Computed effects of substitutions in a minibinder against a type III secretion protein

The target is a type III secretion protein from Vibrio cholerae; the sequence shown may be one domain of it.

Target sequence: MKFILNFFLCLLITACANEKTTVIGEFDSRDIANKVLVLLSNYDIEAALTRQKDSYIVSVNEANELNARIILTKYNFYFVDDSLNELLESKFSSLSKLETVKSNLLLSKDIHNKLSALPNVMKVSVIVNGEKNKRVAVMVMSIDELSIENKKNINDFLIGIMSETDTVTVKYFVHRGVNDLLAEKVPFSTP

Starting minibinder, 65 residues: SDKEEIEELIEHLEKLQSRYRRELKEANDDDDDDDDDDFADFLEEAIDIIDEQIDNLEDILDDVS

Computed backbone of the complex, before any changes:
Amino acid sequence: MKFILNFFLCLLITACANEKTTVIGEFDSRDIANKVLVLLSNYDIEAALTRQKDSYIVSVNEANELNARIILTKYNFYFVDDSLNELLESKFSSLSKLETVKSNLLLSKDIHNKLSALPNVMKVSVIVNGEKNKRVAVMVMSIDELSIENKKNINDFLIGIMSETDTVTVKYFVHRGVNDLLAEKVPFSTP
Amino acid sequence: SDKEEIEELIEHLEKLQSRYRRELKEANDDDDDDDDDDFADFLEEAIDIIDEQIDNLEDILDDVS
Repeated sequence: MKFILNFFLCLLITACANEKTTVIGEFDSRDIANKVLVLLSNYDIEAALTRQKDSYIVSVNEANELNARIILTKYNFYFVDDSLNELLESKFSSLSKLETVKSNLLLSKDIHNKLSALPNVMKVSVIVNGEKNKRVAVMVMSIDELSIENKKNINDFLIGIMSETDTVTVKYFVHRGVNDLLAEKVPFSTP
Repeated sequence: SDKEEIEELIEHLEKLQSRYRRELKEANDDDDDDDDDDFADFLEEAIDIIDEQIDNLEDILDDVS
């Protein structure tokens, strides 16, 4: 009788243990951080959002850390980390070519963050190169087809921030879930 | 220093490019259908542009070394 009671008590203690959390991301935008929470929730990963001054910290249970980081990497949420951001915002370079490269990376970061905050956008890739005649390549991947109006609004935004001598190419893709579903099977993909 | 900054930028771009190469391999290996061809074409272009960025930084690195 005492062994059976002790066994049940051990099971209850295990179930009541505090769960340790770990930080998986720090974001400048609440909209991006909320999108991360929603994305992780779709994979049955609970995450917590904490505000610290100018940043939004996302954390998960340690048991979910690896899977959460894999998901965020696949959806390009780790495009600009803290160490790169510090480097790009350091302005003590005597080389104008280096400053051009840093400026292009800052521009790609800014475009990436603004587009990633849009509803229904799941993944964004932005590459910027050039000096006076910049080339900008943008990929926008959404779960559902973006409306013609939404595509036009994105195109107009990108054209509006570029110079007349710059070239912008934007490609739109629908994420229909071959390998992009993180090997999770979706038994019925139509809601 | 400028040298350290250039090396960190190259390291970042190499990591980004490696991720795109992995995505490109996955896109090419996974499906016989056409849908991944347009995504693969974008990844190939992005990889080429990143190559050009790295080459520019390596040229600058040579100048400061």

Every structure and every binding outcome reported here comes from computation, and none has been measured.

Trial 1. Consider Ile49→Tyr + Leu57→Ile, both in binder helix 2. Relative to the incumbent, here the starting design, the affinity of this binder for the target is predicted to be lowered. Neither version gives a trustworthy docked arrangement, so contacts cannot explain the result. The bulkier, aromatic Tyr49 may fit less well than Ile49, but the two changes are not separated. The incumbent stays.

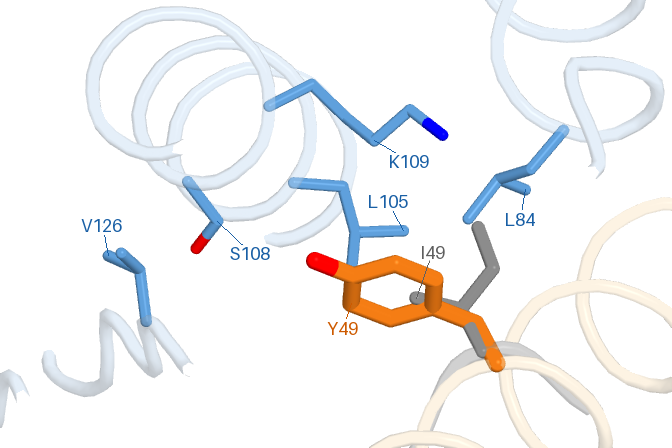
Close-up of Ile49→Tyr, with the old binder laid onto the new pose: old side chain gray, new one orange, and target residues Leu84, Leu105, Ser108, Lys109 and Val126 blue. The close-ups each come from a single predicted structure, whose polar contacts are dashed; some don't hold up in repeat predictions, and the text doesn't count them.

Trial 2. If Gln53→Asn is introduced in helix 2, the predicted verdict for binding is impairment. The substitution shortens an uncharged polar side chain and keeps its amide. Without a reliable pose before or after, no contact accounts for the loss. The starting design remains the incumbent.

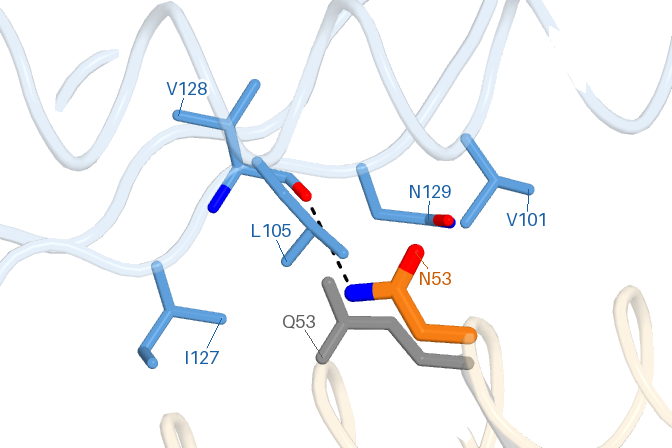
Close-up of Gln53→Asn with target residues Val101, Leu105, Ile127, Val128 and Asn129.

Trial 3. Model output for Glu5→Leu (helix 1) + Phe42→Met (helix 2): impaired binding to the target. The first substitution trades a negative charge for a hydrophobic side chain; the second removes an aromatic ring. Losing that ring may matter, but the interface is unresolved in both versions and the effects cannot be divided. Neither substitution is kept.

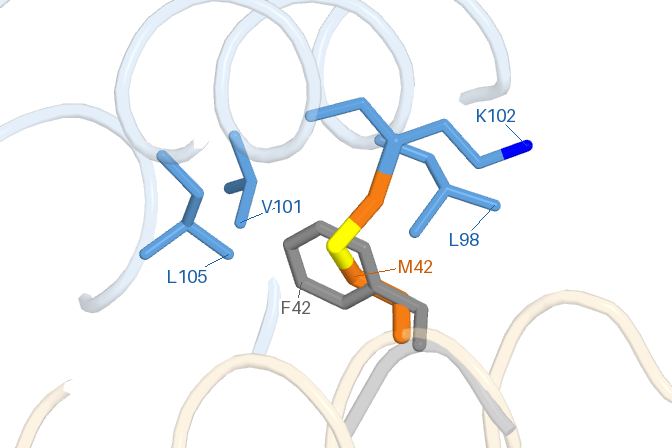
Close-up of Phe42→Met, with the old binder laid onto the new pose, and target residues Leu98, Val101, Lys102 and Leu105.

Trial 4. If the binder is edited by Glu5→Leu + Arg19→Gln in helix 1 and Glu52→Gly in helix 2, it is predicted to bind the target less strongly. Two negative charges and one positive charge disappear. Glycine also tends to loosen a helix, a possible reason for the loss, though no dependable contacts are available to test it. The incumbent is unchanged.

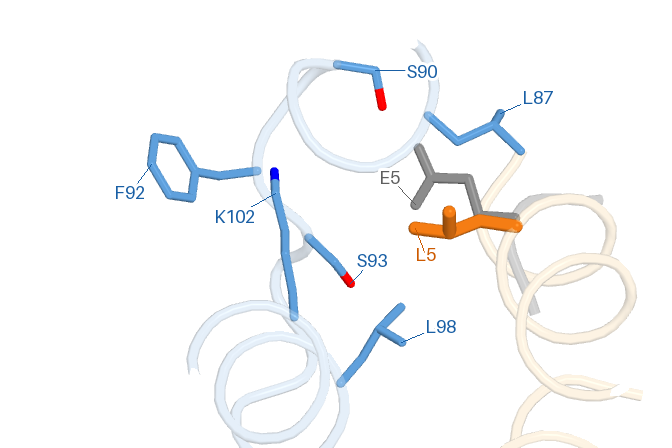
Close-up of Glu5→Leu with target residues Leu87, Ser90, Phe92, Ser93, Leu98 and Lys102.

Trial 5 takes up Asp2→Asn + Leu9→Glu, both in helix 1. Predicted call: reduces binding. One substitution removes a negative charge, and the other puts one where a hydrophobic side chain was. The new charge at position 9 may be unwelcome, but the model places neither version securely. The starting design is retained.

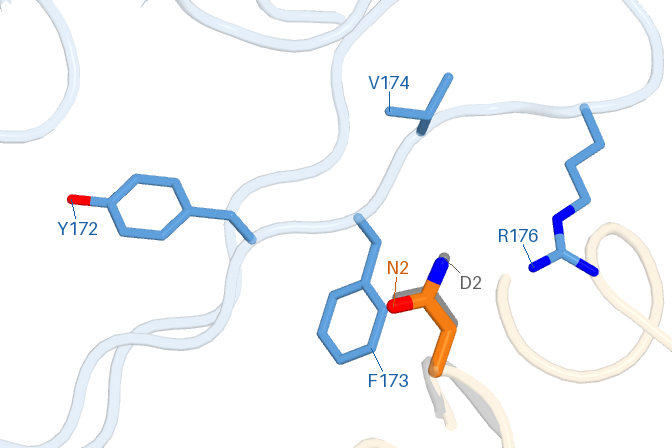
Close-up of Asp2→Asn, with the old binder laid onto the new pose, and target residues Tyr172, Phe173, Val174 and Arg176.

Trial 6. For Asp2→Tyr + Ile6→Leu in helix 1 and Ile60→Gly in helix 2, predicted binding to the target is lower. Tyr2 replaces a charge with a large aromatic group, Leu6 is a mild change, and Gly60 removes a whole side chain. Added flexibility at Gly60 could contribute, but with no settled interface this stays a guess. The incumbent stands.

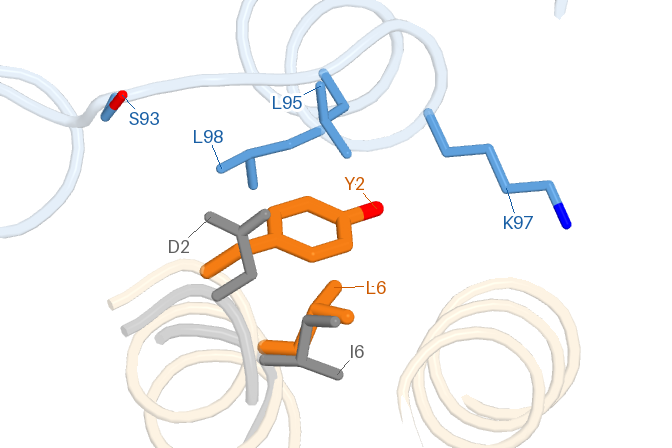
Close-up of Asp2→Tyr and Ile6→Leu, with the old binder laid onto the new pose, and target residues Ser93, Leu95, Lys97 and Leu98.

Trial 7. Consider Glu8→Arg in helix 1 with Glu45→Leu + Gln53→Asn in helix 2. Relative to the incumbent, the affinity of this binder for the target is predicted to be raised. A usable pose now appears. The Arg8 side chain hydrogen-bonds to the backbone of target Ser83 and lies against Leu87; Leu45 rests on Ala137 and Thr169; the Asn53 side chain hydrogen-bonds to the backbone of Val128 and touches Asn129. Leu45 plausibly suits its partly hydrophobic surroundings better than a charge would, but the gain belongs to the set. All three substitutions are carried forward.

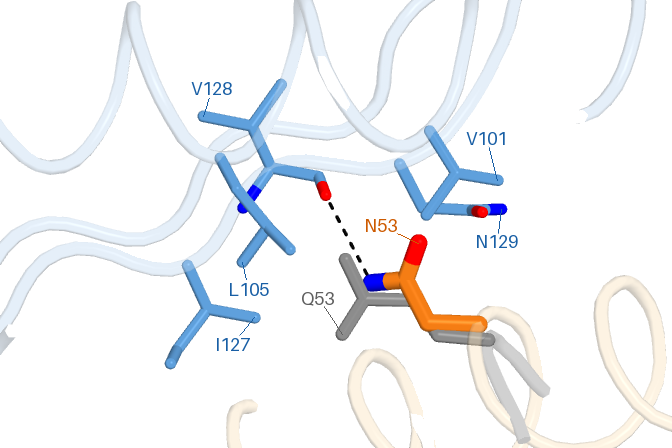
Close-up of Gln53→Asn with target residues Val101, Leu105, Ile127, Val128 and Asn129.

Trial 8. If Glu5→Leu (helix 1) + Ile49→Met (helix 2) is introduced, the predicted verdict for binding is large improvement. Glu5 forms a salt bridge with target Lys102 and touches Leu87. Leu5 gives up the salt bridge but covers Leu87, Leu98 and the side chain of Lys102. Met49 keeps the Ile49 contacts with Ile127, Asn129 and Arg135, adds Ala137, and its backbone hydrogen-bonds to Asn129. Broader hydrophobic contact may outweigh the lost charge pair, though the two contributions are not isolated. Both substitutions join the incumbent.

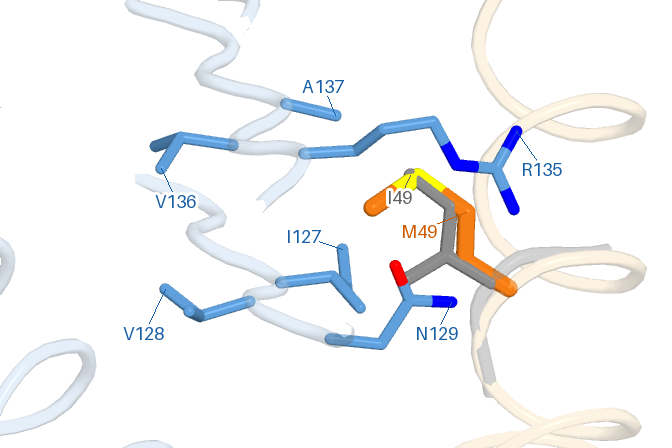
Close-up of Ile49→Met with target residues Ile127, Val128, Asn129, Arg135, Val136 and Ala137.

Trial 9. Model output for Asp35→Tyr, in helix 2: essentially unaltered binding to the target. Asp35 has no lasting contact, whereas Tyr35 lies against target Phe173 and Arg176 and its side chain hydrogen-bonds to the backbone of Val174. These additions bring no predicted gain, perhaps because they sit at the margin of the interface. The incumbent keeps Asp35.

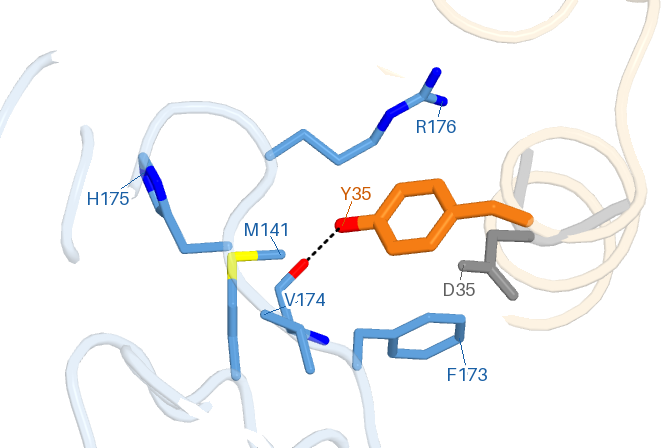
Close-up of Asp35→Tyr with target residues Met141, Phe173, Val174, His175 and Arg176.

Trial 10. If the binder is edited by Phe42→Leu + Glu52→Tyr, both in helix 2, it is predicted to bind the target far less strongly. In the incumbent, Phe42 covers target Ser125, Ala137, Val138, Met139 and Lys171, while Glu52 hydrogen-bonds to Asn129 and pairs with the positive charge of Arg135. The variant has no dependable pose. Loss of the aromatic ring and of the negative charge are both plausible causes. Neither substitution is kept.

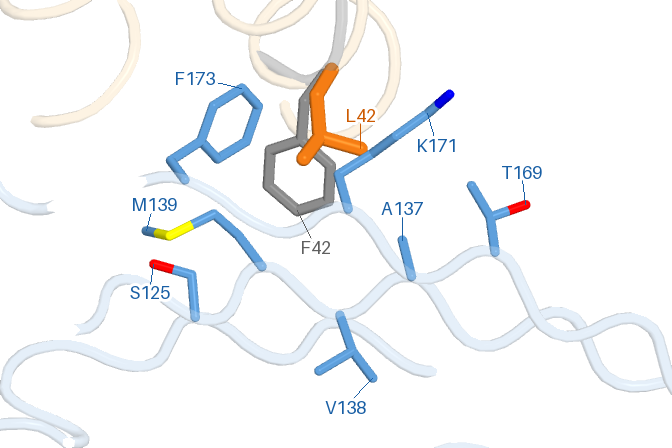
Close-up of Phe42→Leu, with the variant laid onto the earlier design's pose, and target residues Ser125, Ala137, Val138, Met139, Thr169, Lys171 and Phe173.

Trial 11 tests Arg8→His, alone, in helix 1. Predicted call: reduces binding. Arg8 hydrogen-bonds to target Ser83 and rests on Leu87; His8 keeps only the Leu87 contact. The shorter side chain, usually less positively charged, may serve this polar edge less well. Arg8 stays.

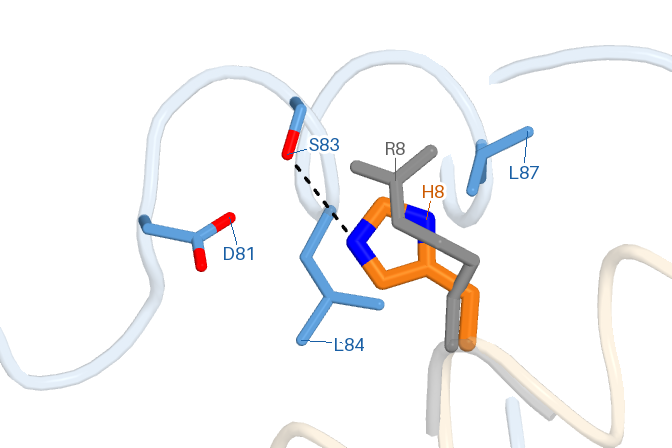
Close-up of Arg8→His with target residues Asp81, Ser83, Leu84 and Leu87.

Trial 12. For Arg8→Ile + Leu13→Phe in helix 1 and Leu45→Lys in helix 2, predicted binding to the target is lower. Ile8 retains Leu87 but loses the hydrogen bond to Ser83. Phe13 gains contact with Val101 and Leu105, where Leu13 only grazes Leu105. Lys45 exchanges packing on Ala137 and Thr169 for a hydrogen bond to Thr169. The extra aromatic contact evidently does not offset the rest, perhaps because two suitable side chains are lost. The incumbent is unchanged.

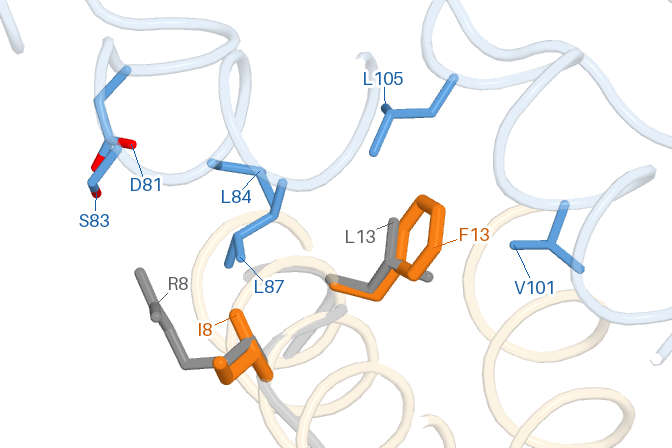
Close-up of Arg8→Ile and Leu13→Phe with target residues Asp81, Ser83, Leu84, Leu87, Val101 and Leu105.

Trial 13. Consider Asp2→Glu + Arg8→Lys + His12→Tyr, all in helix 1. Relative to the incumbent, the affinity of this binder for the target is predicted to be neither clearly raised nor lowered. Glu2 keeps the hydrogen bond to target Ser93 and the contact with Leu95 but loses Leu98. Lys8 loses the hydrogen bond to Ser83 while touching Leu87. Tyr12 keeps Val80 and Leu84, and its side chain adds a hydrogen bond to the backbone of Phe79. Conserved charge at positions 2 and 8 may help limit the damage, but gains and losses could also cancel. None is adopted.

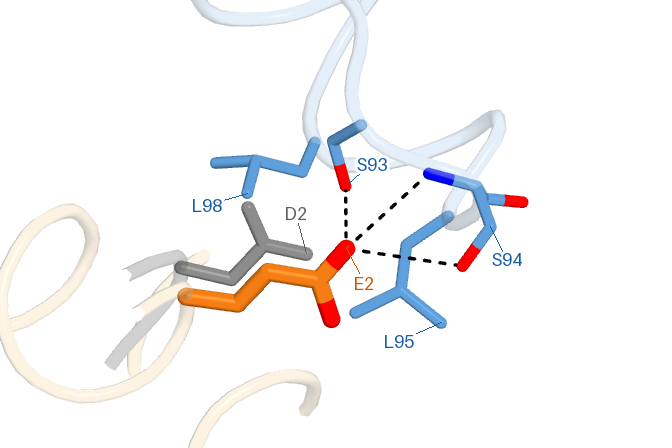
Close-up of Asp2→Glu with target residues Ser93, Ser94, Leu95 and Leu98.

Trial 14. If Phe39→Leu + Leu45→Gly + Ile60→Val is introduced in helix 2, the predicted verdict for binding is impairment. Leu39 keeps target Phe173 but loses Met139, and Gly45 has no lasting contact in place of Ala137 and Thr169. Val60 holds Lys97 and Leu98 and adds Leu95. Elsewhere, Asp59 gains a salt bridge with Lys97 and Phe42 reaches Ile127, while Asp2 loses its hydrogen bond to Ser93. Reduced side-chain bulk at 39 and 45 is a likely factor, though not an isolated one. The incumbent stays.

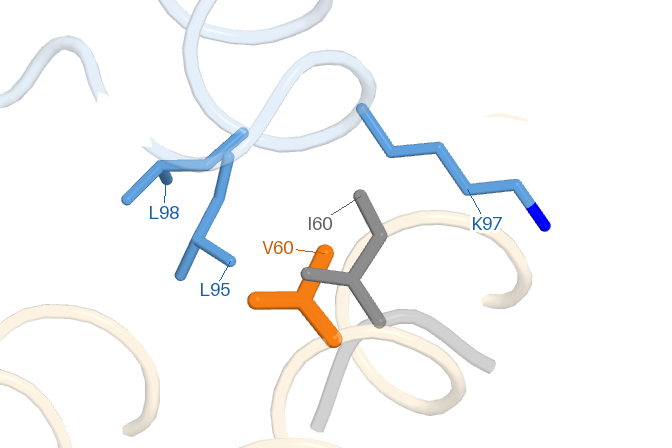
Close-up of Ile60→Val with target residues Leu95, Lys97 and Leu98.

Trial 15. Model output for Arg8→Leu, alone, in helix 1: impaired binding to the target. Leu8 still rests on target Leu87, but the hydrogen bond to Ser83 is gone. A hydrophobic side chain cannot replace the polar, charged character of Arg8, which may explain the loss. Arg8 is retained.

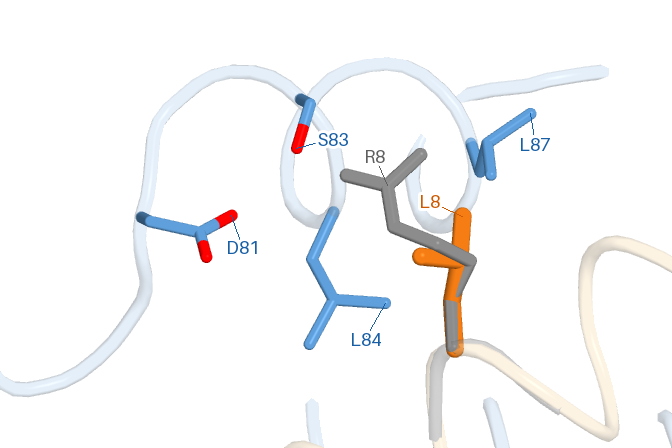
Close-up of Arg8→Leu with target residues Asp81, Ser83, Leu84 and Leu87.

Trial 16. If the binder is edited by Ile60→Ala, alone, in helix 2, it is predicted to bind the target more strongly. Ile60 packs against target Lys97 and Leu98; Ala60 makes only marginal contact with these and Leu95. Elsewhere, Phe42 gains Ile127, Met49 gains Val128, and Glu52 touches Asn129 but loses its salt bridge with Arg135. The smaller side chain may let its neighbors settle more closely, but the contacts do not prove this. Ala60 enters the incumbent.

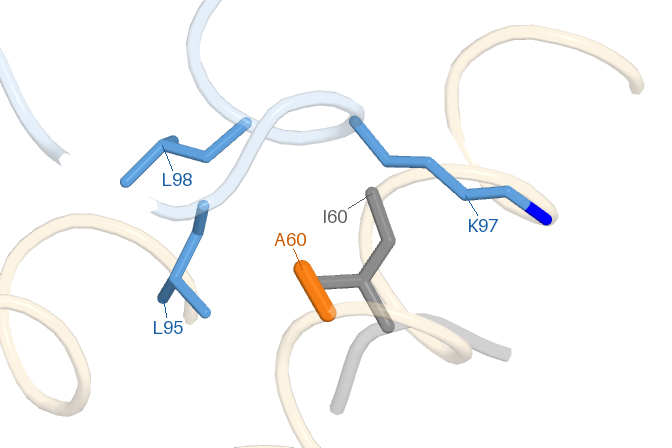
Close-up of Ile60→Ala with target residues Leu95, Lys97 and Leu98.

Trial 17 turns to Arg19→Ile, alone, in helix 1. Predicted call: does almost nothing to binding. Arg19 has no lasting contact, and Ile19 gains only target Thr73. A single added contact with a small, polar residue may be worth little. The incumbent keeps Arg19.

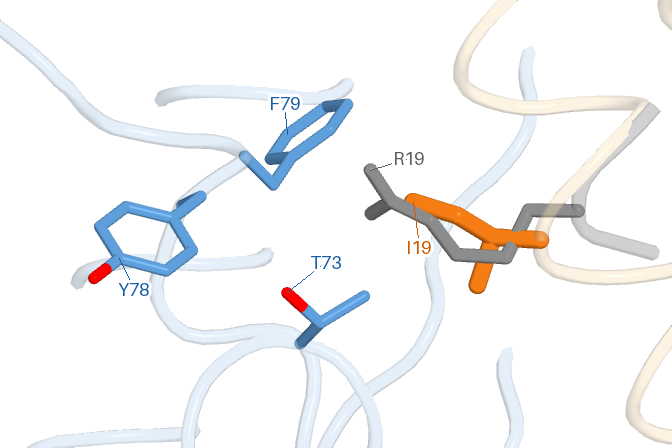
Close-up of Arg19→Ile with target residues Thr73, Tyr78 and Phe79.

Trial 18. For Asn53→Leu + Leu57→Ser + Ala60→Tyr, all in helix 2, predicted binding to the target is far lower. Asn53 hydrogen-bonds to target Asn104 and to the backbone of Val128, and touches Val101 and Asn129; Leu53 keeps only Asn129. Ser57 loses Leu98 and most of its contact with Val101. Tyr60 packs on Leu95, Lys97 and Leu98, yet Asp2 loses its contacts with Ser93, Leu95 and Leu98. The swapped polarity at 53 and 57 is a plausible cause, but the shares are unknown. None of the three is kept.

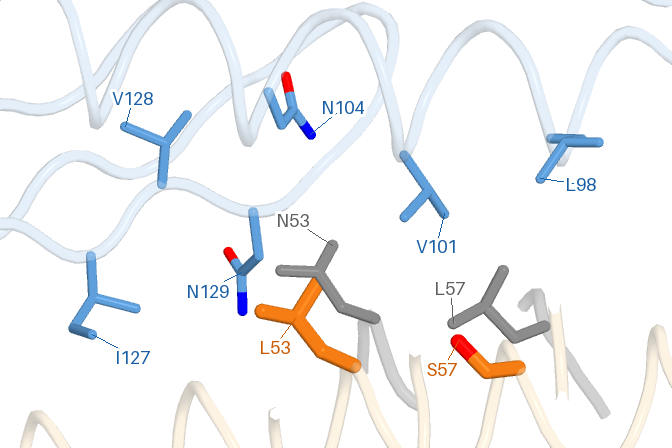
Close-up of Asn53→Leu and Leu57→Ser with target residues Leu98, Val101, Asn104, Ile127, Val128 and Asn129.

The overall best design is therefore the incumbent from trial 16, carrying Glu5→Leu, Glu8→Arg, Glu45→Leu, Ile49→Met, Gln53→Asn and Ile60→Ala. Its predicted binding is far stronger than that of the starting design, and its modelled interface is well defined.

Final design: SDKELIERLIEHLEKLQSRYRRELKEANDDDDDDDDDDFADFLELAIDMIDENIDNLEDALDDVS

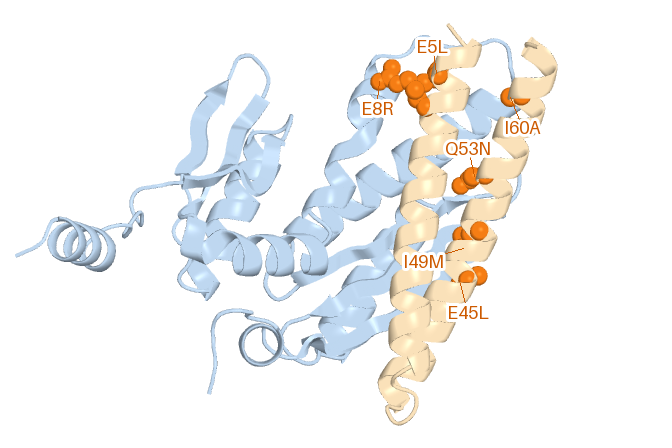
The whole final complex, with the target pale blue, the binder pale orange, and the side chains that differ from the start shown as orange spheres.

Taken together, the predictions favor a binder whose helix 2 covers the target's strands with hydrophobic side chains and satisfies the polar groups beside them. Phe42 is central, lying against Ile127, Ala137, Val138 and Met139; Met and Leu there both appear in weakened combinations. Phe39 meets Met139 and Phe173, and Met49 spans Ile127 to Ala137. Leu is favored at 45 over Lys or Gly, although those comparisons include other changes.

Near target Asn129, the predictions favor polar side chains: Glu52, and Asn53 with its hydrogen bonds to Asn104 and the Val128 backbone. Asn53 depends on context, since it lowers predicted binding when introduced alone into the starting design. Leu57 suits Leu98 and Val101, while Asp59 pairs with Lys97. At position 60, small Ala is favored over Ile; Gly, Val and Tyr occur only in weakened combinations.

On helix 1, Leu5 suits Leu98 and the side chain of Lys102, but its benefit appears only alongside Met49, and it also features in two weakened combinations. An acidic residue at 2 can reach Ser93. Arg is favored at 8 over His or Leu, each tested alone, while Lys is tolerated in company. What to avoid is removing the ring at 42, placing hydrophobic side chains at 8 or 53, and counting new contacts as gains: Tyr35 and Ile19 both add contacts without improving predicted binding.